# Side-chain swaps in a nanobody against a KTSC domain protein

The target is a KTSC domain-containing protein from Flavobacterium, and the sequence used here may be one domain of it.

Target sequence: MTKYPVNAKNILKVGFDEEKEILEIEFKLNVIHHYFNVPIDEFVAFMKASDSEEFYFNYIQCHYHFDIF

Starting nanobody (VHH): DVQLVESGGGLVQAGGSLRLSCAASGFTLSTSAMYWGRQAPGKGREWVSFIFSRSGRTAYASSVKGRFTISRDNAKNTLYLQMNNLKPEDTALYYCAKPNGFSLNDEDDSWGQGTQVTVSS

Structure prediction before any mutation:
Amino acid sequence: MTKYPVNAKNILKVGFDEEKEILEIEFKLNVIHHYFNVPIDEFVAFMKASDSEEFYFNYIQCHYHFDIF
Amino acid sequence: DVQLVESGGGLVQAGGSLRLSCAASGFTLSTSAMYWGRQAPGKGREWVSFIFSRSGRTAYASSVKGRFTISRDNAKNTLYLQMNNLKPEDTALYYCAKPNGFSLNDEDDSWGQGTQVTVSS
């Protein structure tokens, strides 16, 4: 999947797999989360947000199942 | 053709309220994500509120959370933004927008022409 850098304190890059609906968040220290069943319009909103970490905490972190890599 | 027409802007004193409307045509509003954005003088564009099609969830920028409410009336194909407790820093051109699928380029979105909101002290 293509990953896009974000300007945030703890989040380095965000990726999205449209076919599988997987949101990938790469944090500092090589920690990667895959969030499942994330609609594309929520990924688009995430990338438009002026504060990506605030969006993550408010609308992603506790709303979708995820794996850590 | 997708058309979005904003209305409801104006001059209001700080602490006041306004309700913006966005009349949509050329698509069914209930099946699309929609958002309100704003552009203050000399500043870049920022989104203010998002309403998602599949989940029906709403999202807000922290600067407006608790004061603004996005909603839609599917029978009228119209999007709304209720703005309460307005502050001078809310002064901006407000526009509704329809995202263009997977594109992250804001220029690919469908935009209305905007409605001016001016908040005086």
């Amino acid at each position: 999947m293509t990953k896009y850098p974000v300007n945030a304190k703890n989040i380095l890059k965000v990726g999205f797999d449209e076919e599988k609906e997987i949101l990938e968040i790469e944090f500092k220290l090589n920690v990667i989360h895959h969030y499942f069943n994330v609609p594309i319009d929520e990924f688009v909103a995430f990338m438009k947000a002026s504060d990506s970490e605030e969006f993550y905490f408010n609308y992603i972190q506790c709303h979708y199942h995820f794996d850590i890599f | 053709d997708v058309q979005l027409v904003e209305s409801g802007g104006g001059l209001v004193q700080a602490g006041g309220s306004l309700r913006l409307s966005c009349a949509a045509s050329g698509f069914t509003l209930s099946t699309s994500a929609m958002y309100w954005g704003r552009q203050a003088p000399g500043k870049g564009r920022e989104w203010v509120s998002f309403i998602f099609s599949r989940s029906g969830r709403t999202a807000y920028a922290s600067s407006v959370k608790g004061r603004f409410t996005i909603s839609r009336d599917n029978a009228k194909n119209t999007l709304y933004l209720q703005m309460n407790n307005l502050k001078p820093e809310d002064t901006a051109l407000y526009y509704c927008a329809k995202p263009n699928g997977f594109s992250l380029n804001d220029e690919d979105d469908s935009w209305g022409q905007g409605t001016q909101v001016t908040v005086s002290s």

The site centres on the target's helical stretch from I40 to K48, where acidic D41 and E42 lead into hydrophobic residues and then basic K48. Target F55, Y59, H63 and Y64 add an aromatic flank. Numbering is sequential along each chain and follows no antibody scheme.

All structures and binding effects described here are computed, and none has been measured. Each round makes one or more swaps in the reference, the best design so far. Residues belong to the binder unless marked as the target's.

## Round 1: R57Q

In CDR2, R57 forms a salt bridge with target E42, rests against target H63, and hydrogen-bonds to the target's Y64 and Y59 backbone. Can neutral glutamine stand in?

Result: The variant ranks lower and has no reliable pose. Losing the positive charge beside target E42 is a plausible cause.

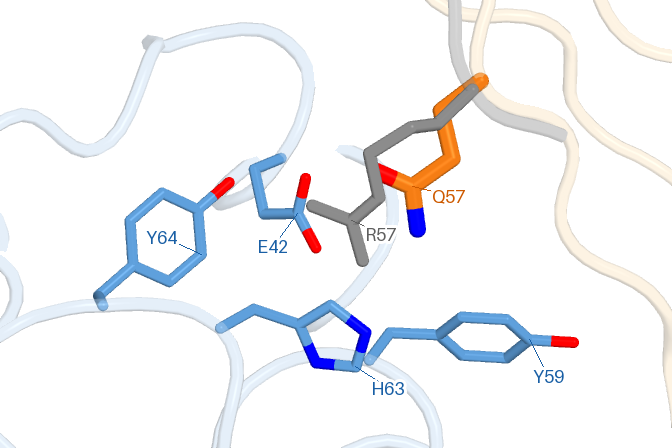
R57Q near target E42, Y59, H63 and Y64, with the old side chain gray, the new one orange and target residues blue. Throughout, dashed lines are the polar contacts of just the one model drawn; some don't hold up in repeat predictions, and the text doesn't count them.

## Round 2: F50L+D106L

F50 in CDR2 lies against target A45 and K48, while D106 in CDR3 pairs with that lysine's charge. What does leucine do at both positions?

Result: This is a far poorer predicted binder, and its placement is uncertain. The missing ring, the missing charge or both could be responsible.

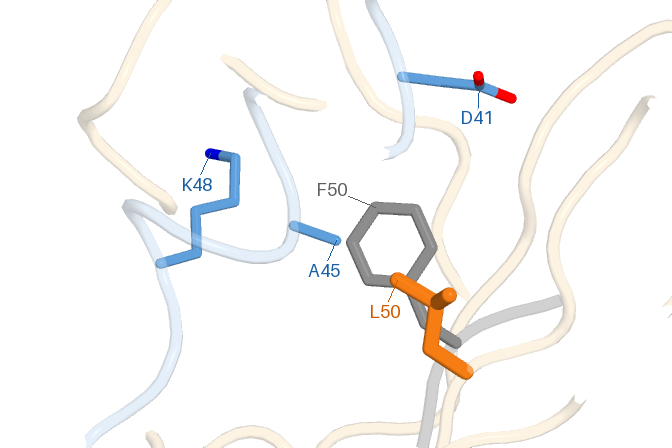
F50L beside target D41, A45 and K48.

## Round 3: A33K

Small A33 in CDR1 touches target D41. How does a long, positive side chain fare next to this acid?

Result: The swap is expected to reduce affinity sharply. No dependable pose emerges, but lysine probably lacks room here despite its complementary charge.

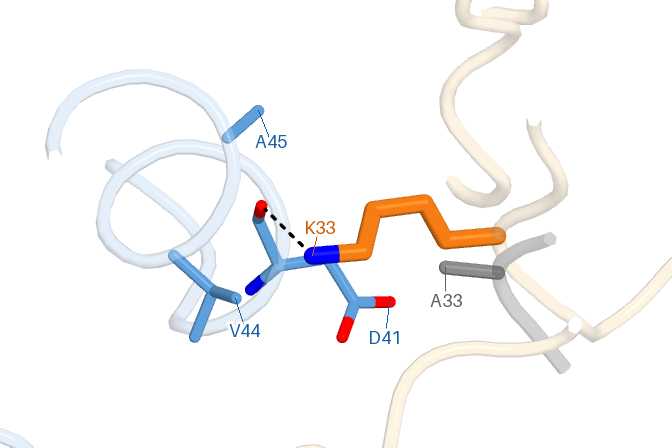
A33K with target D41, V44 and A45.

## Round 4: F50I+R57V+D109Q

F50 meets target A45 and K48, R57 links target E42 to the aromatic flank, and D109 in CDR3 forms a salt bridge with target K48. What follows from branched side chains at 50 and 57 and an amide at 109?

Result: The design ranks far lower. Its contacts cannot be assigned with confidence, and the lost ring and charge pairs may all contribute.

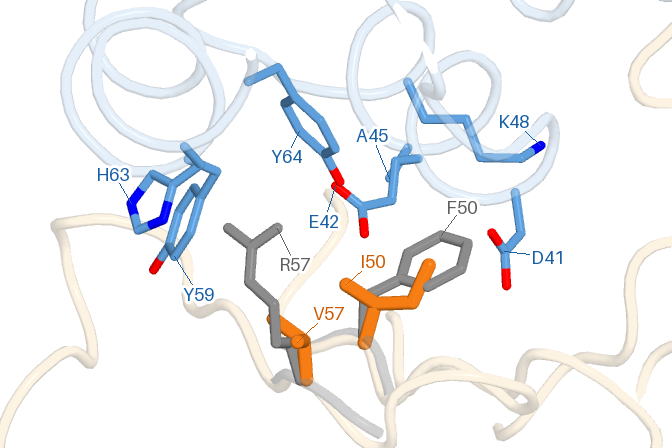
R57V and F50I laid onto the earlier design's pose, near target E42, A45, K48 and Y59.

## Round 5: F52P+R57K+F102I

F52 in CDR2 covers target D41, E42 and A45, and R57 pairs with target E42. F102 in CDR3 touches target I40 and F43. What happens when all three shrink?

Result: Predicted affinity is about unchanged. P52 keeps target D41, I102 keeps target I40, and K57 hydrogen-bonds to target H63. F50 gains contact with target D41 and V44, which may help offset losses that include the salt bridges of R57 and nearby R54.

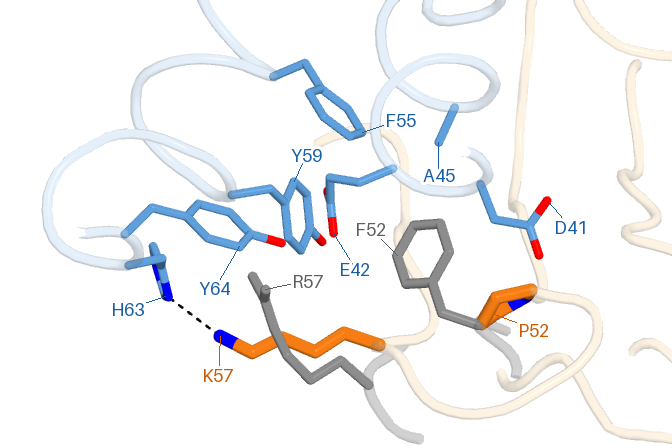
R57K and F52P among target D41, E42, A45 and H63.

## Round 6: F52P+N100D

F52 lies over target D41, E42 and A45, whereas N100 in CDR3 has no lasting target contact. How do proline and aspartate compare?

Result: The pair ranks higher and becomes the reference. P52 touches only target D41, F50 gains target D41 and V44, and framework W47 moves its hydrogen bond from target K48 to target S50. D100 makes no steady contact, and A33's contact and R54's salt bridge disappear, so the contacts do not clearly explain the gain.

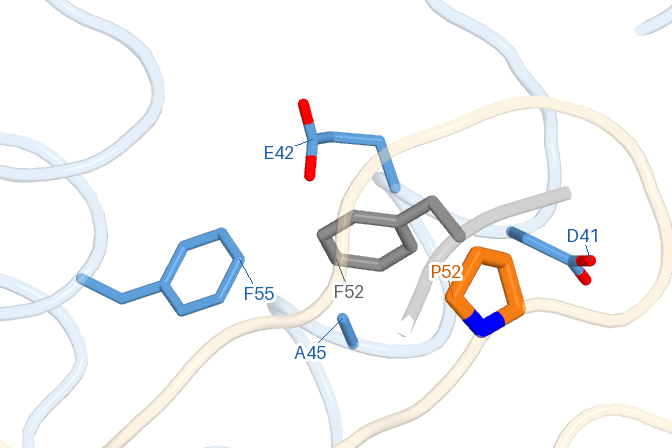
F52P facing target D41, E42, A45 and F55.

## Round 7: T58L+L104V

T58 in CDR2 only grazes target Y59, and L104 in CDR3 now sits against target Y4 and M47. Does it matter if the first grows more hydrophobic and the second shorter?

Result: The variant ranks about level, and the reference stays. L58 remains marginal, while V104 reaches target Y4, F43 and M47. This hydrophobic patch seems to accept different aliphatic shapes.

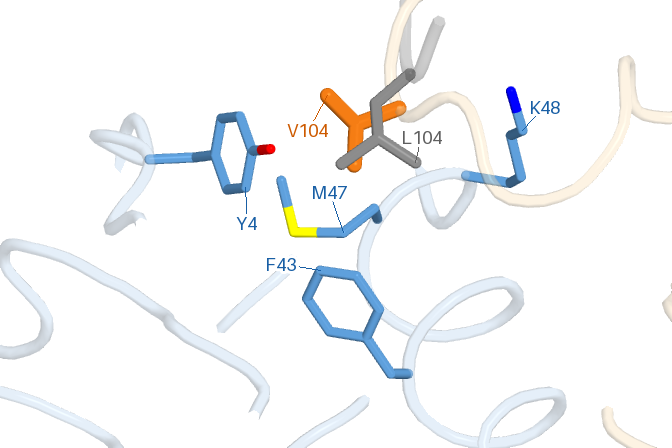
L104V beside target Y4, F43, M47 and K48.

## Round 8: P52F+S55Y+D106F

P52 touches target D41, S55 in CDR2 touches target P39, and D106 pairs with target K48. What is the effect of an aromatic ring at each position?

Result: A better predicted binder emerges, and all three swaps carry forward. F52 spreads over target D41, E42, A45 and F55. Y55 hydrogen-bonds to the backbone of target N37 and leans on target P39 and Y64, while F106 lies against target K48 in place of the salt bridge. Broader packing probably helps, though no swap can be credited alone.

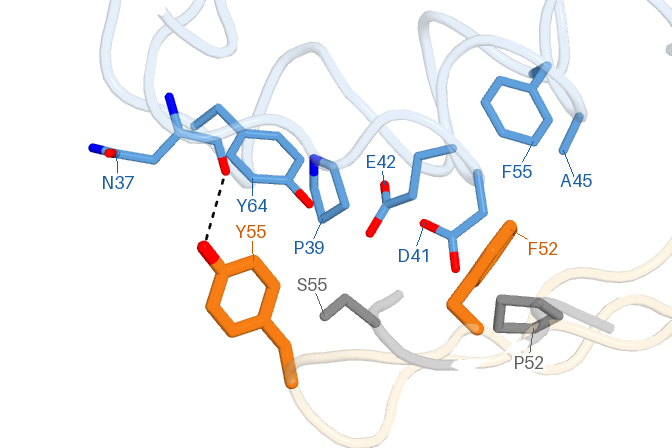
P52F and S55Y with target N37, P39, D41, E42, A45, F55 and Y64.

## Round 9: R54H+F102A+L104I

R54 in CDR2 forms a salt bridge with target E21 and touches target P39. F102 now meets target F16, E18 and I40, and L104 meets target Y4, F43, V44 and M47. How does the interface respond to changing all three?

Result: Little change in affinity is expected, and the swaps are not kept. H54 hydrogen-bonds to target E42, perhaps making up for the lost salt bridge. A102 retains target I40, and I104 holds most of the hydrophobic patch.

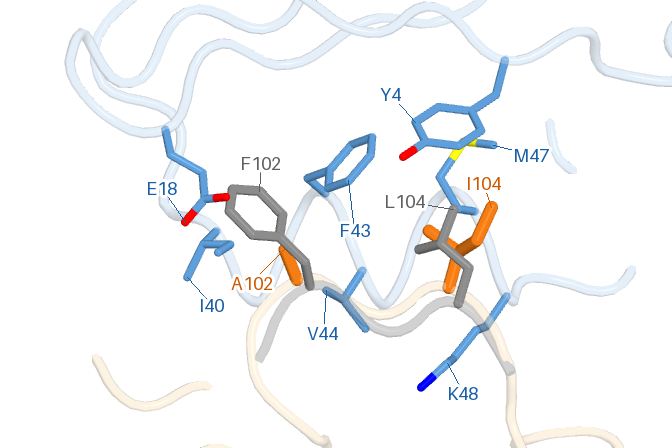
L104I and F102A near target Y4, I40, F43 and M47.

## Round 10: F52E

The F52 ring spans target D41, E42, A45 and F55. Does glutamate suit this spot?

Result: The variant ranks far lower, with no trustworthy pose. The swap probably both removes ring packing and brings a repelling charge next to target D41 and E42.

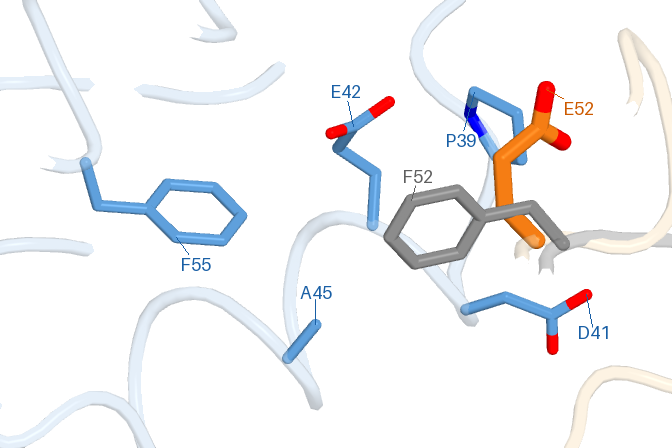
F52E among target P39, D41, E42, A45 and F55.

## Round 11: R57Y

R57 pairs with target E42, touches target H63 and hydrogen-bonds to the backbone of target Y59. How does tyrosine fare beside the aromatic flank?

Result: Tyrosine is expected to reduce affinity. Y57 rests on target H63 and Y64 and hydrogen-bonds to that histidine's backbone. These contacts apparently fail to replace what arginine provides.

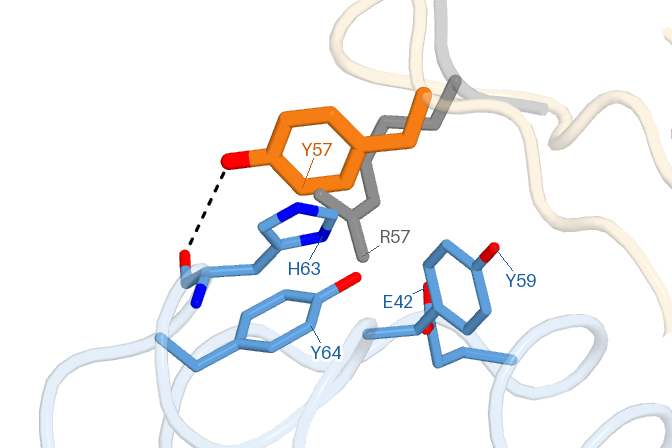
R57Y with target E42, Y59, H63 and Y64.

## Round 12: Y55H

Y55 reaches the target's N37 backbone, P39 and Y64. What changes with a smaller ring?

Result: The ranking hardly moves, and Y55 stays. H55 has no persistent target contact, which suggests that the tyrosine's contacts add little.

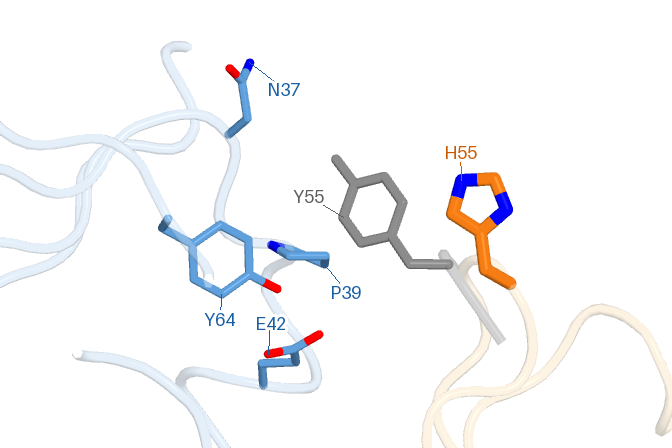
Y55H near target N37, P39, E42 and Y64.

## Round 13: R57K+D109S

R57 and D109 form salt bridges with target E42 and K48, respectively. What if 57 keeps its charge while 109 becomes neutral?

Result: The pair makes a much poorer predicted binder, whose pose is unresolved. Because R57K is tolerated in round 5, suspicion falls on D109S, but the surrounding designs differ and neither swap is tested alone.

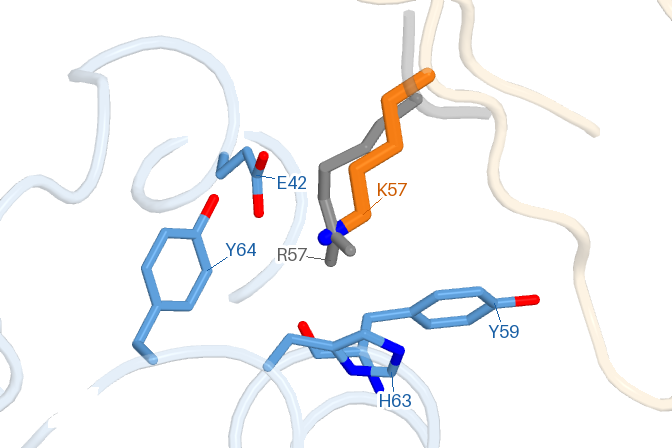
R57K laid onto the earlier design's pose, beside target E42, Y59, H63 and Y64.

## Round 14: R54S+F102L

R54 contacts target E21 and P39, and F102 contacts target F16, E18 and I40. Can serine and leucine take their places?

Result: The design ranks alongside the reference without replacing it. L102 keeps the ring's partners and adds target F43. S54 merely brushes target P39 and Y55 loses its contacts, so this edge of CDR2 appears to contribute little.

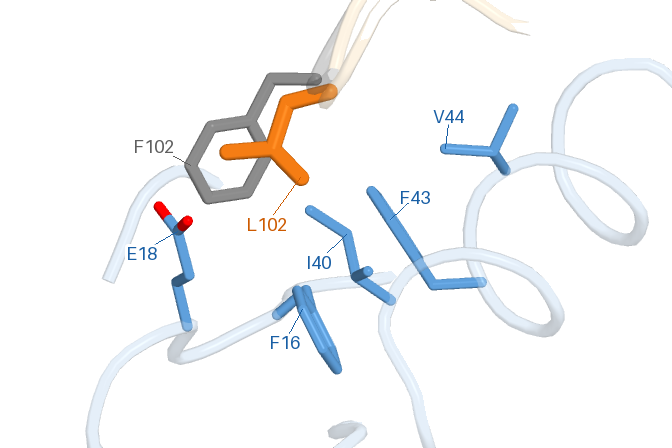
F102L with target F16, E18, I40, F43 and V44.

## Round 15: F102S

F102 lies against target F16, E18 and I40. What does a small polar side chain do here?

Result: The swap is expected to enhance affinity and joins the reference. S102 touches only target I40, so added contact cannot explain the gain. Serine may suit the surroundings of acidic target E18 better than a hydrophobic group does.

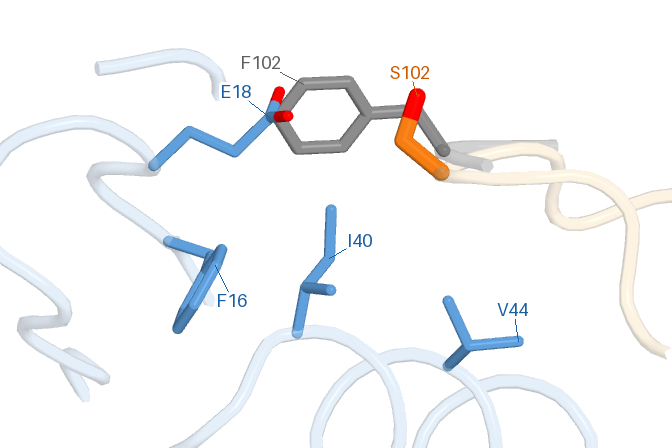
F102S beside target F16, E18, I40 and V44.

## Round 16: F52P

F52 still covers target D41, E42, A45 and F55. How does proline fare in a reference that carries Y55, S102 and F106?

Result: This time the design ranks far lower, and no reliable pose is found. The proline variants of rounds 5 and 6 show shifted W47 and F50 contacts, an adjustment that the present design may be unable to make.

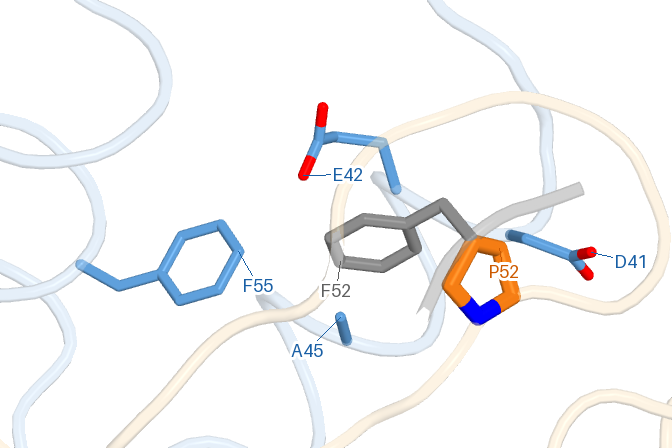
F52P next to target D41, E42, A45 and F55.

## Round 17: F52K

The partners of F52 include the target's acidic D41 and E42 and its nonpolar A45 and F55. Is lysine a match for them?

Result: Lysine is expected to reduce affinity greatly. Its placement is uncertain, but a flexible charged chain probably cannot reproduce the ring's packing.

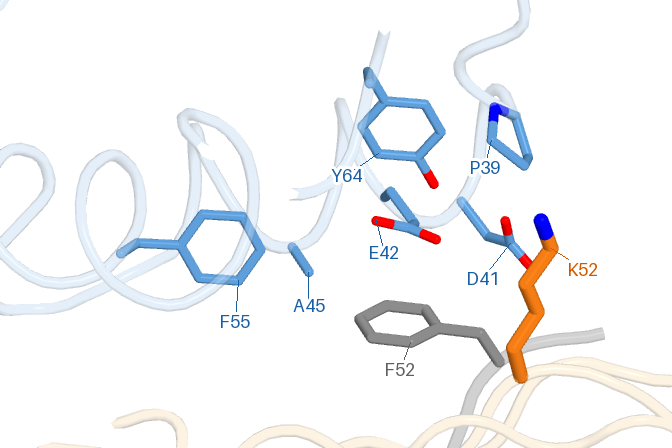
F52K laid onto the earlier design's pose, near target D41, E42, A45 and F55.

## The final design: S55Y+N100D+F102S+D106F

The reference from round 15 is the best of the series. It ranks far higher than the start, and its interface is predicted with confidence.

Final sequence: DVQLVESGGGLVQAGGSLRLSCAASGFTLSTSAMYWGRQAPGKGREWVSFIFSRYGRTAYASSVKGRFTISRDNAKNTLYLQMNNLKPEDTALYYCAKPDGSSLNFEDDSWGQGTQVTVSS

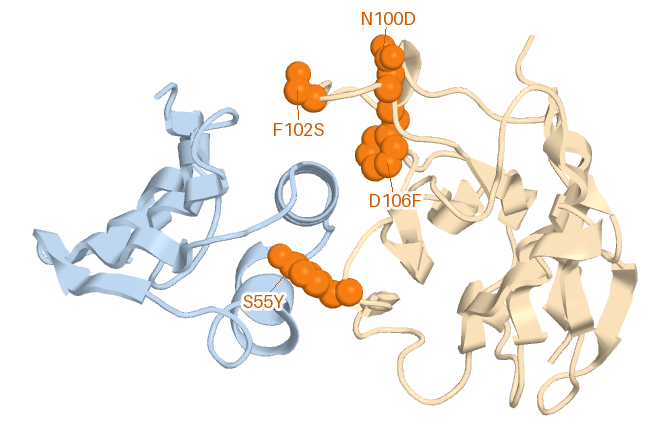
The whole final complex, with the target pale blue, the binder pale orange and side chains that differ from the start as orange spheres.

## What this target wants from a binder

The predictions favor aromatic packing against the target's central helix, with complementary charges at its ends. In the final setting, position 52 needs phenylalanine over target D41, E42, A45 and F55. Arginine is preferred at 57, opposite target E42. F50 against target A45 and D109 against target K48 also look worth keeping, although that evidence comes from combined swaps. W47, S53, Y60 and S62 supply modelled hydrogen bonds but are never varied.

Elsewhere the predictions allow more freedom. Position 104 accepts leucine, valine or isoleucine on the patch around target Y4 and M47, and 106 can meet target K48 with aspartate or phenylalanine. Positions 54 and 55 tolerate several side chains, and 102 favors small, polar serine over phenylalanine.

The predictions argue against lysine at 33, either charge at 52, and glutamine or tyrosine at 57. A nearby target acid is not reason enough to add a lysine, and proline at 52 cannot be assumed to transfer from one design to another.